# Side-chain changes in a minibinder against a DUF2007 protein

The target is a DUF2007 domain-containing protein from Alphaproteobacteria: MVELVSTDDPVLLSWLMAQLADAEIGAVVFDSHTTALLPGTLGLIQSRVMVGDDDLDAARRILAQAGATP

The starting design is a 75-residue minibinder: SRERKVRRVRRIFARIIRRAPGSRRALRNAADQVAAYLRAGRPDLARRYVERFFRYEPSAREFKDELIRVIEEDN

The two are predicted to dock like this:
Amino acid sequence: MVELVSTDDPVLLSWLMAQLADAEIGAVVFDSHTTALLPGTLGLIQSRVMVGDDDLDAARRILAQAGATP
Amino acid sequence: SRERKVRRVRRIFARIIRRAPGSRRALRNAADQVAAYLRAGRPDLARRYVERFFRYEPSAREFKDELIRVIEEDN
């Protein structure tokens, strides 16, 4: 499996997972909790959306639809 | 009432789903989340959620303002 996107936006995550499911693309979400030791770095929770290698191109086309303007 | 507002919001989402059936799952999930915020007495969070959701969902953006008006109505 390969990473499609990493995001801390729960609205995008919910939207994307629903779109992938409608397209019958299997996806798994891993939470990445990073505690940084460097000054000025924040420990943020990022959700990594993982898809199968064969689905990556289709999943990228779906992600590109996010925020498409008329 | 909160439940009347929830019913109105759900009816608007049902209209959007008929216009954008390819986004049905995303739109149903959004309707459930907005209803949850309204039932919790948080129309402020419901409004913010709708604003953010339609940044990503391109279908039927013309309904965004109608949703916000219903969410923000007094009573």

Every complex described here is a computed model, and every binding outcome is a prediction drawn from it rather than a measurement.

The site lies along a target helix whose hydrophobic surface includes V11, L12, W15 and A18, with the acidic D9 and D22 at opposite ends. From the binder's third helix, Y49, R52, F53 and Y56 gather around target V11, and R52 forms a salt bridge with target D9. Binder R25, in the second helix, pairs with target D22. Binder S23 and E57 hydrogen-bond to target Q19, while binder P58 and R61 reach target A68.

## 1. E57K

Changing the binder's loop residue E57 to lysine gives a poorer predicted binder than the starting design. The glutamate hydrogen-bonds to target W15 and Q19, whereas the variant cannot be placed reliably on the target. A lysine side chain cannot accept a hydrogen bond from an indole or amide NH, which may explain the loss. E57 stays.

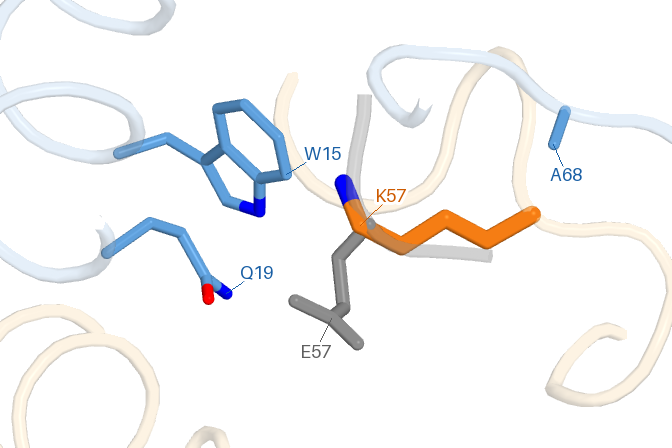
E57K near target W15, Q19 and A68, with the variant laid onto the earlier pose, the old side chain in gray, the new one in orange and target residues in blue. These views use one predicted model apiece and draw its polar contacts as dashes; only those that persist from model to model count as bonds in the text.

## 2. A26L, F53E and E57V

Together, the binder changes A26L, F53E and E57V score below the starting design. A26, in the second helix, only grazes target W15, A18 and Q19, while F53 rests against target V11 and W15. The variant has no dependable pose. Crowding at position 26, charge against a hydrophobic patch and loss of the E57 hydrogen bonds are all plausible causes, but this round cannot separate them. None of the changes is kept.

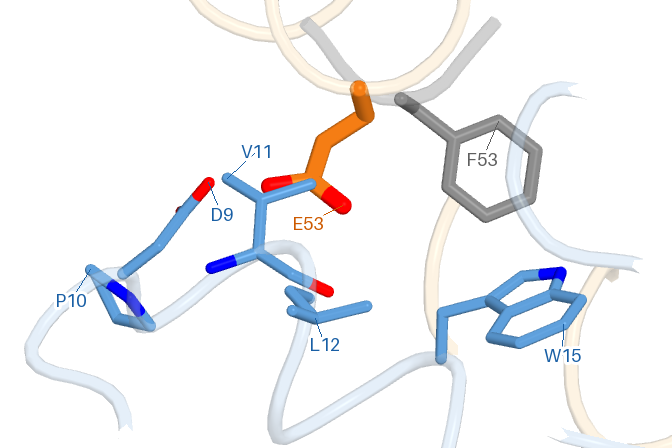
F53E, with the variant laid onto the earlier pose beside target D9, P10, V11, L12 and W15.

## 3. Y56L

Y56L, in the binder's third helix, is predicted to be harmful. The tyrosine lies against target D9, V11, L12 and W15, hydrogen-bonds to D9, and shares a backbone hydrogen bond with target G67. With leucine, the binder's placement becomes uncertain. Hydrophobicity alone seems insufficient here, perhaps because leucine has neither a broad ring nor a polar group. The starting design remains the best so far.

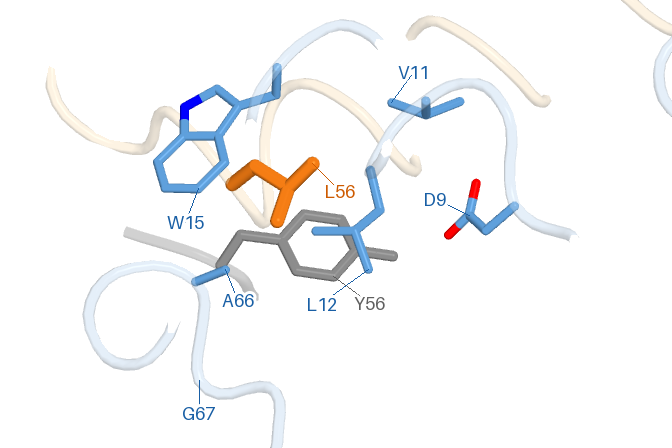
Y56L with target D9, V11, L12, W15, A66 and G67.

## 4. Y49W

With Y49W, also in the third helix, the binder scores far above the starting design. Tyrosine contacts target V11, whereas tryptophan spreads across target P10, V11 and S14. The larger ring probably covers the beginning of the target helix more completely. The gain comes despite the loss of the hydrogen bond between binder E57 and target Q19, and W49 is carried forward.

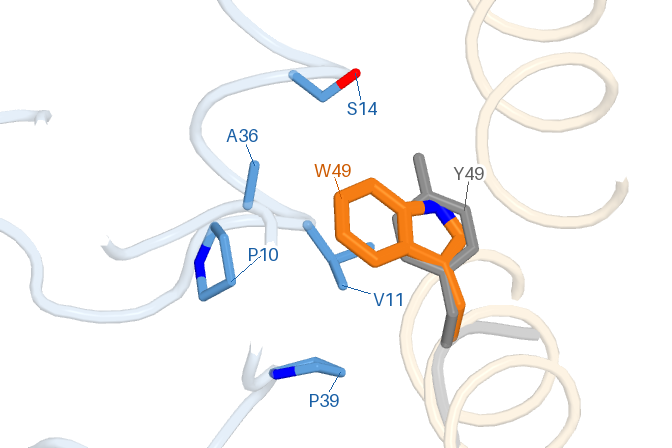
Y49W, with the old binder laid onto the new pose beside target P10, V11, S14, A36 and P39.

## 5. G22S

The binder loop change G22S is predicted to be harmless, scoring about level with the best design so far. Glycine and serine both make only glancing contact with target Q19 and D22. The added hydroxyl appears to find no useful partner, and G22 is retained.

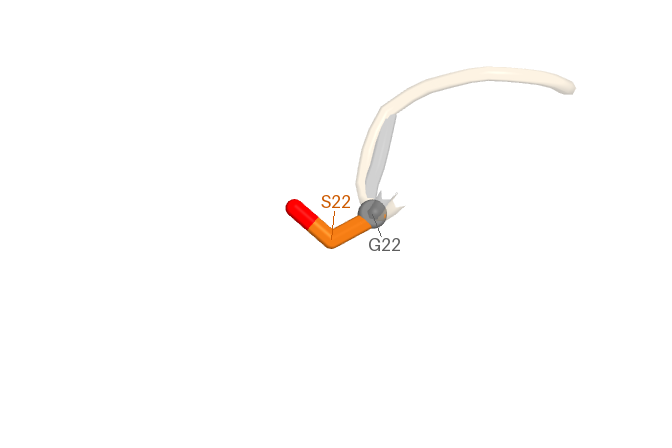
G22S, with no target residue close enough to be drawn.

## 6. Y56D

Y56D makes a far poorer predicted binder. In the best design so far, binder Y56 hydrogen-bonds to target D9 and fits among target D9, V11, L12, W15 and A66. The aspartate variant finds no convincing pose. It probably suffers both from losing the ring and from bringing a negative charge toward target D9. The change is discarded.

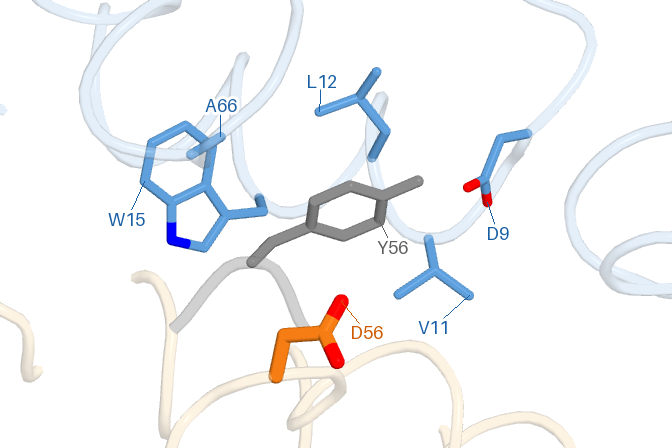
Y56D, with the variant laid onto the earlier pose beside target D9, V11, L12, W15 and A66.

## 7. R25I, Q33W and F53S

A binder carrying R25I, Q33W and F53S scores far below the best design so far. Beforehand, R25 lies along target A18 and A21 and pairs with target D22, F53 covers target V11 and W15, and Q33, in the second helix, has no persistent contact. Afterwards the complex is too uncertain to interpret. Isoleucine cannot form the salt bridge and serine cannot replace an aromatic surface, but no single change can be blamed. All are dropped.

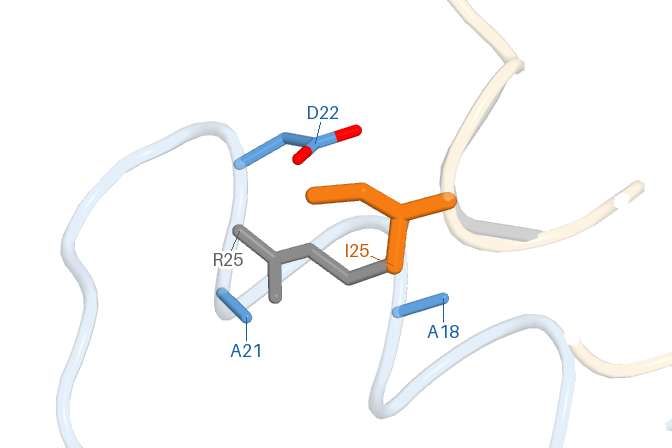
R25I, with the variant laid onto the earlier pose beside target A18, A21 and D22.

## 8. R52E

The charge reversal R52E, in the binder's third helix, is predicted to be very harmful. Arginine sits against target D9 and V11 and forms a salt bridge with D9, while the glutamate variant has no reliable placement. The likely reason is that attraction to this aspartate turns into repulsion. R52 is kept.

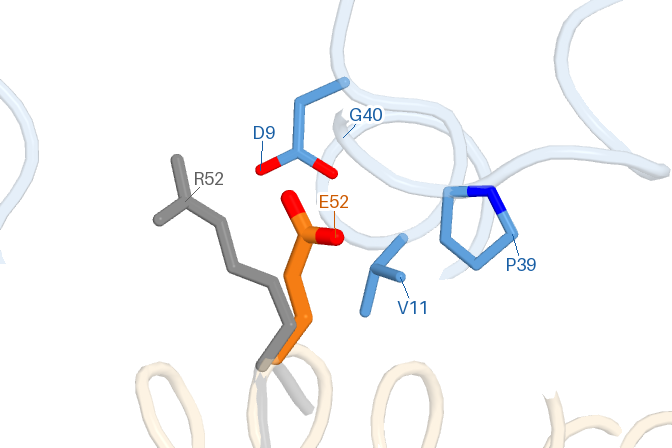
R52E, with the variant laid onto the earlier pose beside target D9, V11, P39 and G40.

## 9. Q33N, P58K and D74Q

Combining Q33N, P58K and D74Q yields a better predicted binder. In the preceding best design, none of these binder positions holds a steady contact with the target. Now N33 brushes target S14, and the loop residue K58 brushes target Q65, A66 and G67. Q74, near the end of the binder, still has no lasting contact.

Such light contacts explain little. P58K and D74Q both make the binder more positive, which may suit an acidic target, but this round alone cannot assign the credit. All three changes are carried forward.

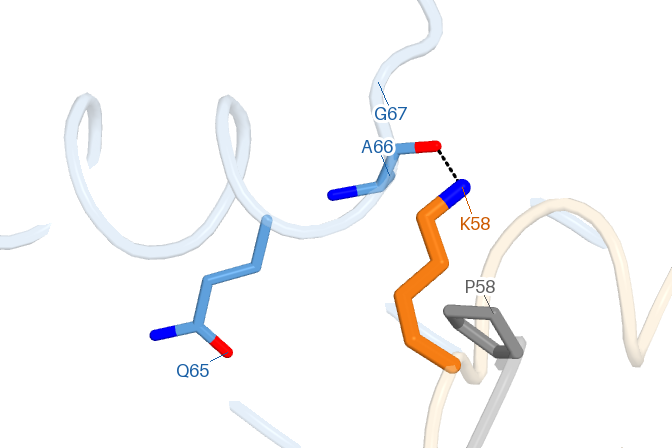
P58K with target Q65, A66 and G67.

## 10. R55L

R55L, in the binder's third helix, is predicted to be helpful. Arginine and leucine each only skim target A66, so the contacts do not explain the gain. Leucine might suit the local packing of the binder, though that is conjecture. L55 becomes part of the best design so far.

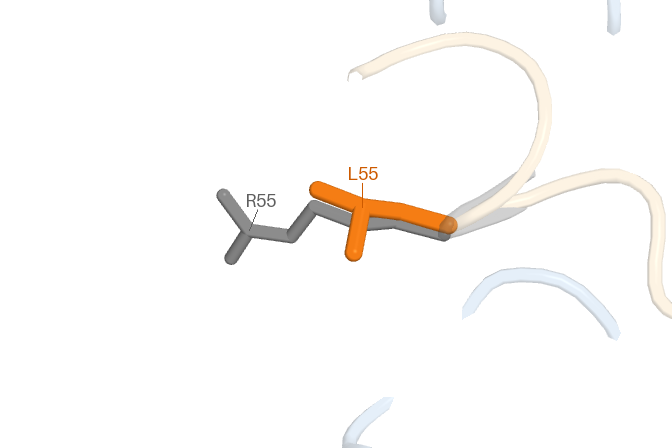
R55L, with no target residue near enough to appear.

## 11. R25N

On its own, R25N scores below the best design so far. The binder's arginine stretches over target A18 and A21 and forms a salt bridge with target D22. Asparagine offers only a hydrogen bond to D22. The bond from binder E57 to target Q19, which has reappeared by this stage, is also lost. A short neutral amide seems an incomplete substitute for a long charged side chain, and R25 stays.

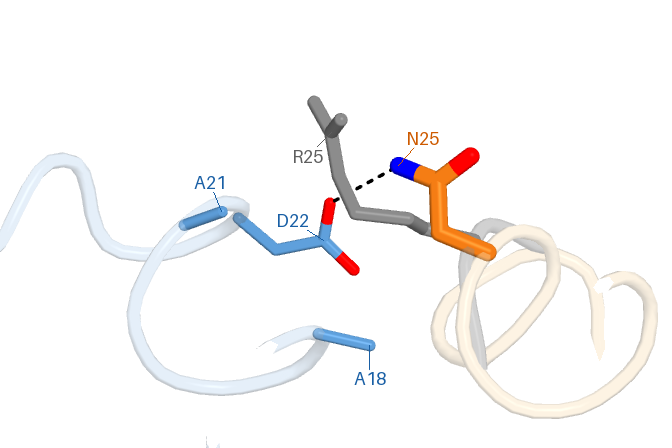
R25N with target A18, A21 and D22.

## 12. A26Y

A26Y, in the second helix, produces a much poorer predicted binder. Where alanine lightly meets target W15, A18 and Q19, tyrosine presses against target V11, S14 and W15, and the binder shifts. Binder N29 gains a hydrogen bond to target S14, but binder F53 loses its packing against target V11 and W15, as does binder Y56 against target D9. The new ring apparently competes for surface that F53 already covers, so its added contacts come at the expense of the wider interface. A26 is retained.

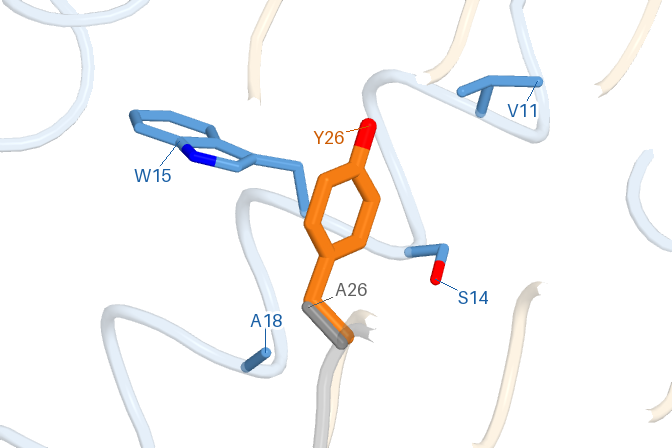
A26Y, with the old binder laid onto the new pose beside target V11, S14, W15 and A18.

## 13. W49F

With W49F, the binder scores far below the best design so far. Tryptophan covers target P10 and V11, but phenylalanine reaches only V11, as tyrosine does in the starting design. Together with round 4, this suggests that aromatic character is not enough and that the reach of the indole toward P10 matters. W49 remains.

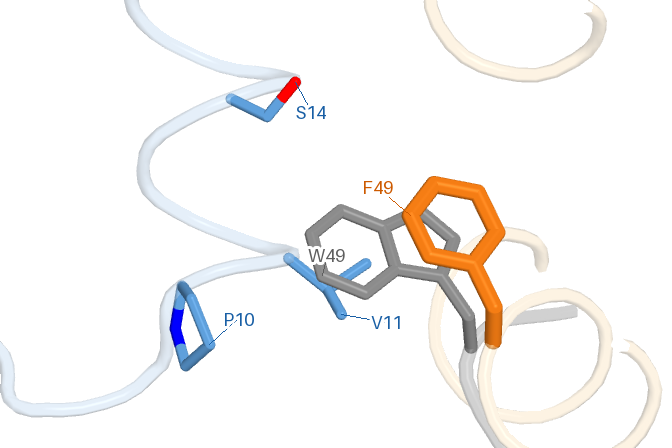
W49F with target P10, V11 and S14.

## 14. R25K, A26V and E57Y

The binder changes R25K, A26V and E57Y are jointly predicted to be very harmful. They alter the partner of target D22, the small residue beside target W15 and A18, and the hydrogen-bond partner of target W15 and Q19. No trustworthy pose emerges. Lysine keeps the charge but differs in geometry, valine adds branched bulk within a helix, and tyrosine removes a carboxylate. Any of these could contribute, so the effect of lysine alone is unknown. None is adopted.

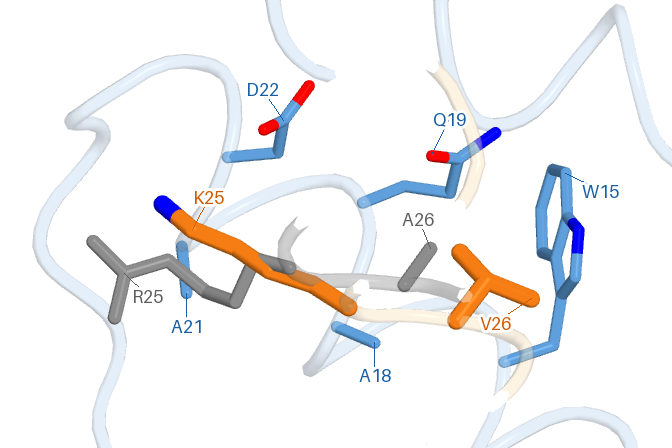
R25K and A26V with target W15, A18, Q19, A21 and D22.

## 15. Y56W

Y56W gives a far poorer predicted binder. The tryptophan preserves the hydrogen bond to target D9 and the packing against target D9, V11, L12, W15 and A66, and it also reaches target A68. Elsewhere, binder E57 loses its hydrogen bond to target Q19. These contacts hardly account for so large a drop, since the same loss accompanies the gain in round 4. With leucine and aspartate also faring poorly, the position may need the particular shape of tyrosine, which is kept.

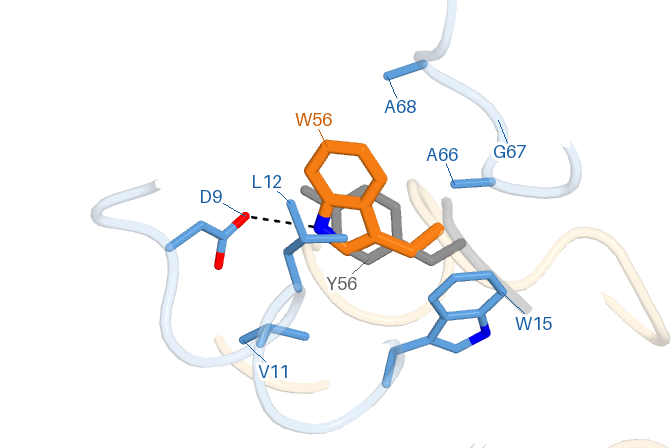
Y56W with target D9, V11, L12, W15, A66, G67 and A68.

## 16. N33S

N33S, in the binder's second helix, scores about the same as the best design so far. The faint contact between asparagine and target S14 disappears, and serine makes no regular contact in its place. That interaction therefore seems dispensable, although the design retains N33.

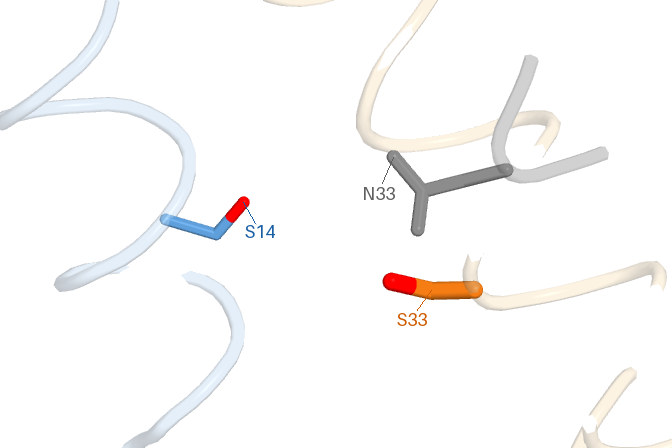
N33S with target S14.

## 17. K58P

K58P restores the binder's original loop residue and is predicted to be harmful. Lysine lightly touches target Q65 and A66, whereas proline has no consistent contact, although binder R25 gains packing against target D22. This reversal isolates position 58 and suggests that lysine contributes to the gain in round 9. Its charge or its freer backbone could be responsible, and the contacts do not decide between them. K58 stays.

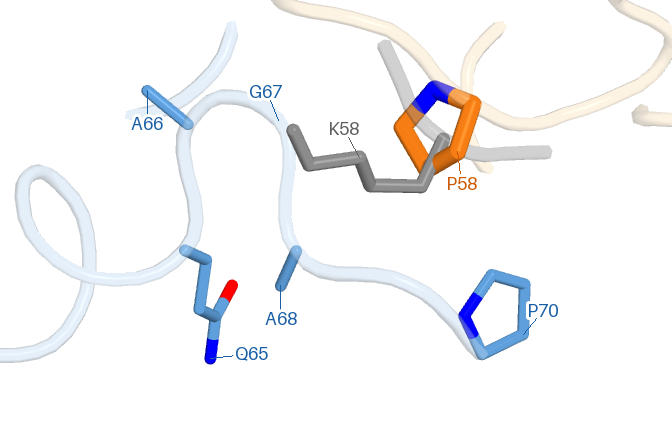
K58P with target Q65, A66, G67, A68 and P70.

## The final design and what the predictions favor

The best design overall comes from round 10: SRERKVRRVRRIFARIIRRAPGSRRALRNAADNVAAYLRAGRPDLARRWVERFFLYEKSAREFKDELIRVIEEQN

It carries Q33N, Y49W, R55L, P58K and D74Q, scores far above the starting design, and has a confidently predicted interface.

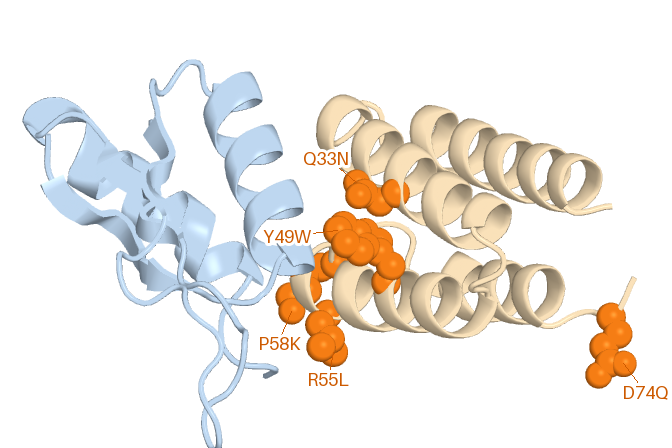
The final complex, with the target in pale blue, the binder in pale orange and the side chains that differ from the start as orange spheres.

The predictions favor an aromatic cluster around target V11. Binder position 49 does best with tryptophan, which also covers target P10. Position 56 favors tyrosine over leucine, aspartate and tryptophan, with its ring against target V11, L12 and W15 and a hydrogen bond to target D9. Binder F53 completes the cluster over target V11 and W15, though it is never changed alone.

Around this cluster, the predictions favor arginines at binder positions 52 and 25, paired with target D9 and D22 respectively, and glutamate at position 57 to accept hydrogen bonds from target W15 and Q19. At the margin, the binder scores better with leucine than arginine at 55 and with lysine than proline at 58, while serine is tolerated at 22 and 33.

The changes to avoid, on these predictions, are acidic side chains facing target D9, a charge reversal at binder position 57, a short neutral residue at 25 and a smaller ring at 49. Binder position 26 is best left small, leaving room for the aromatic cluster to sit against the target helix.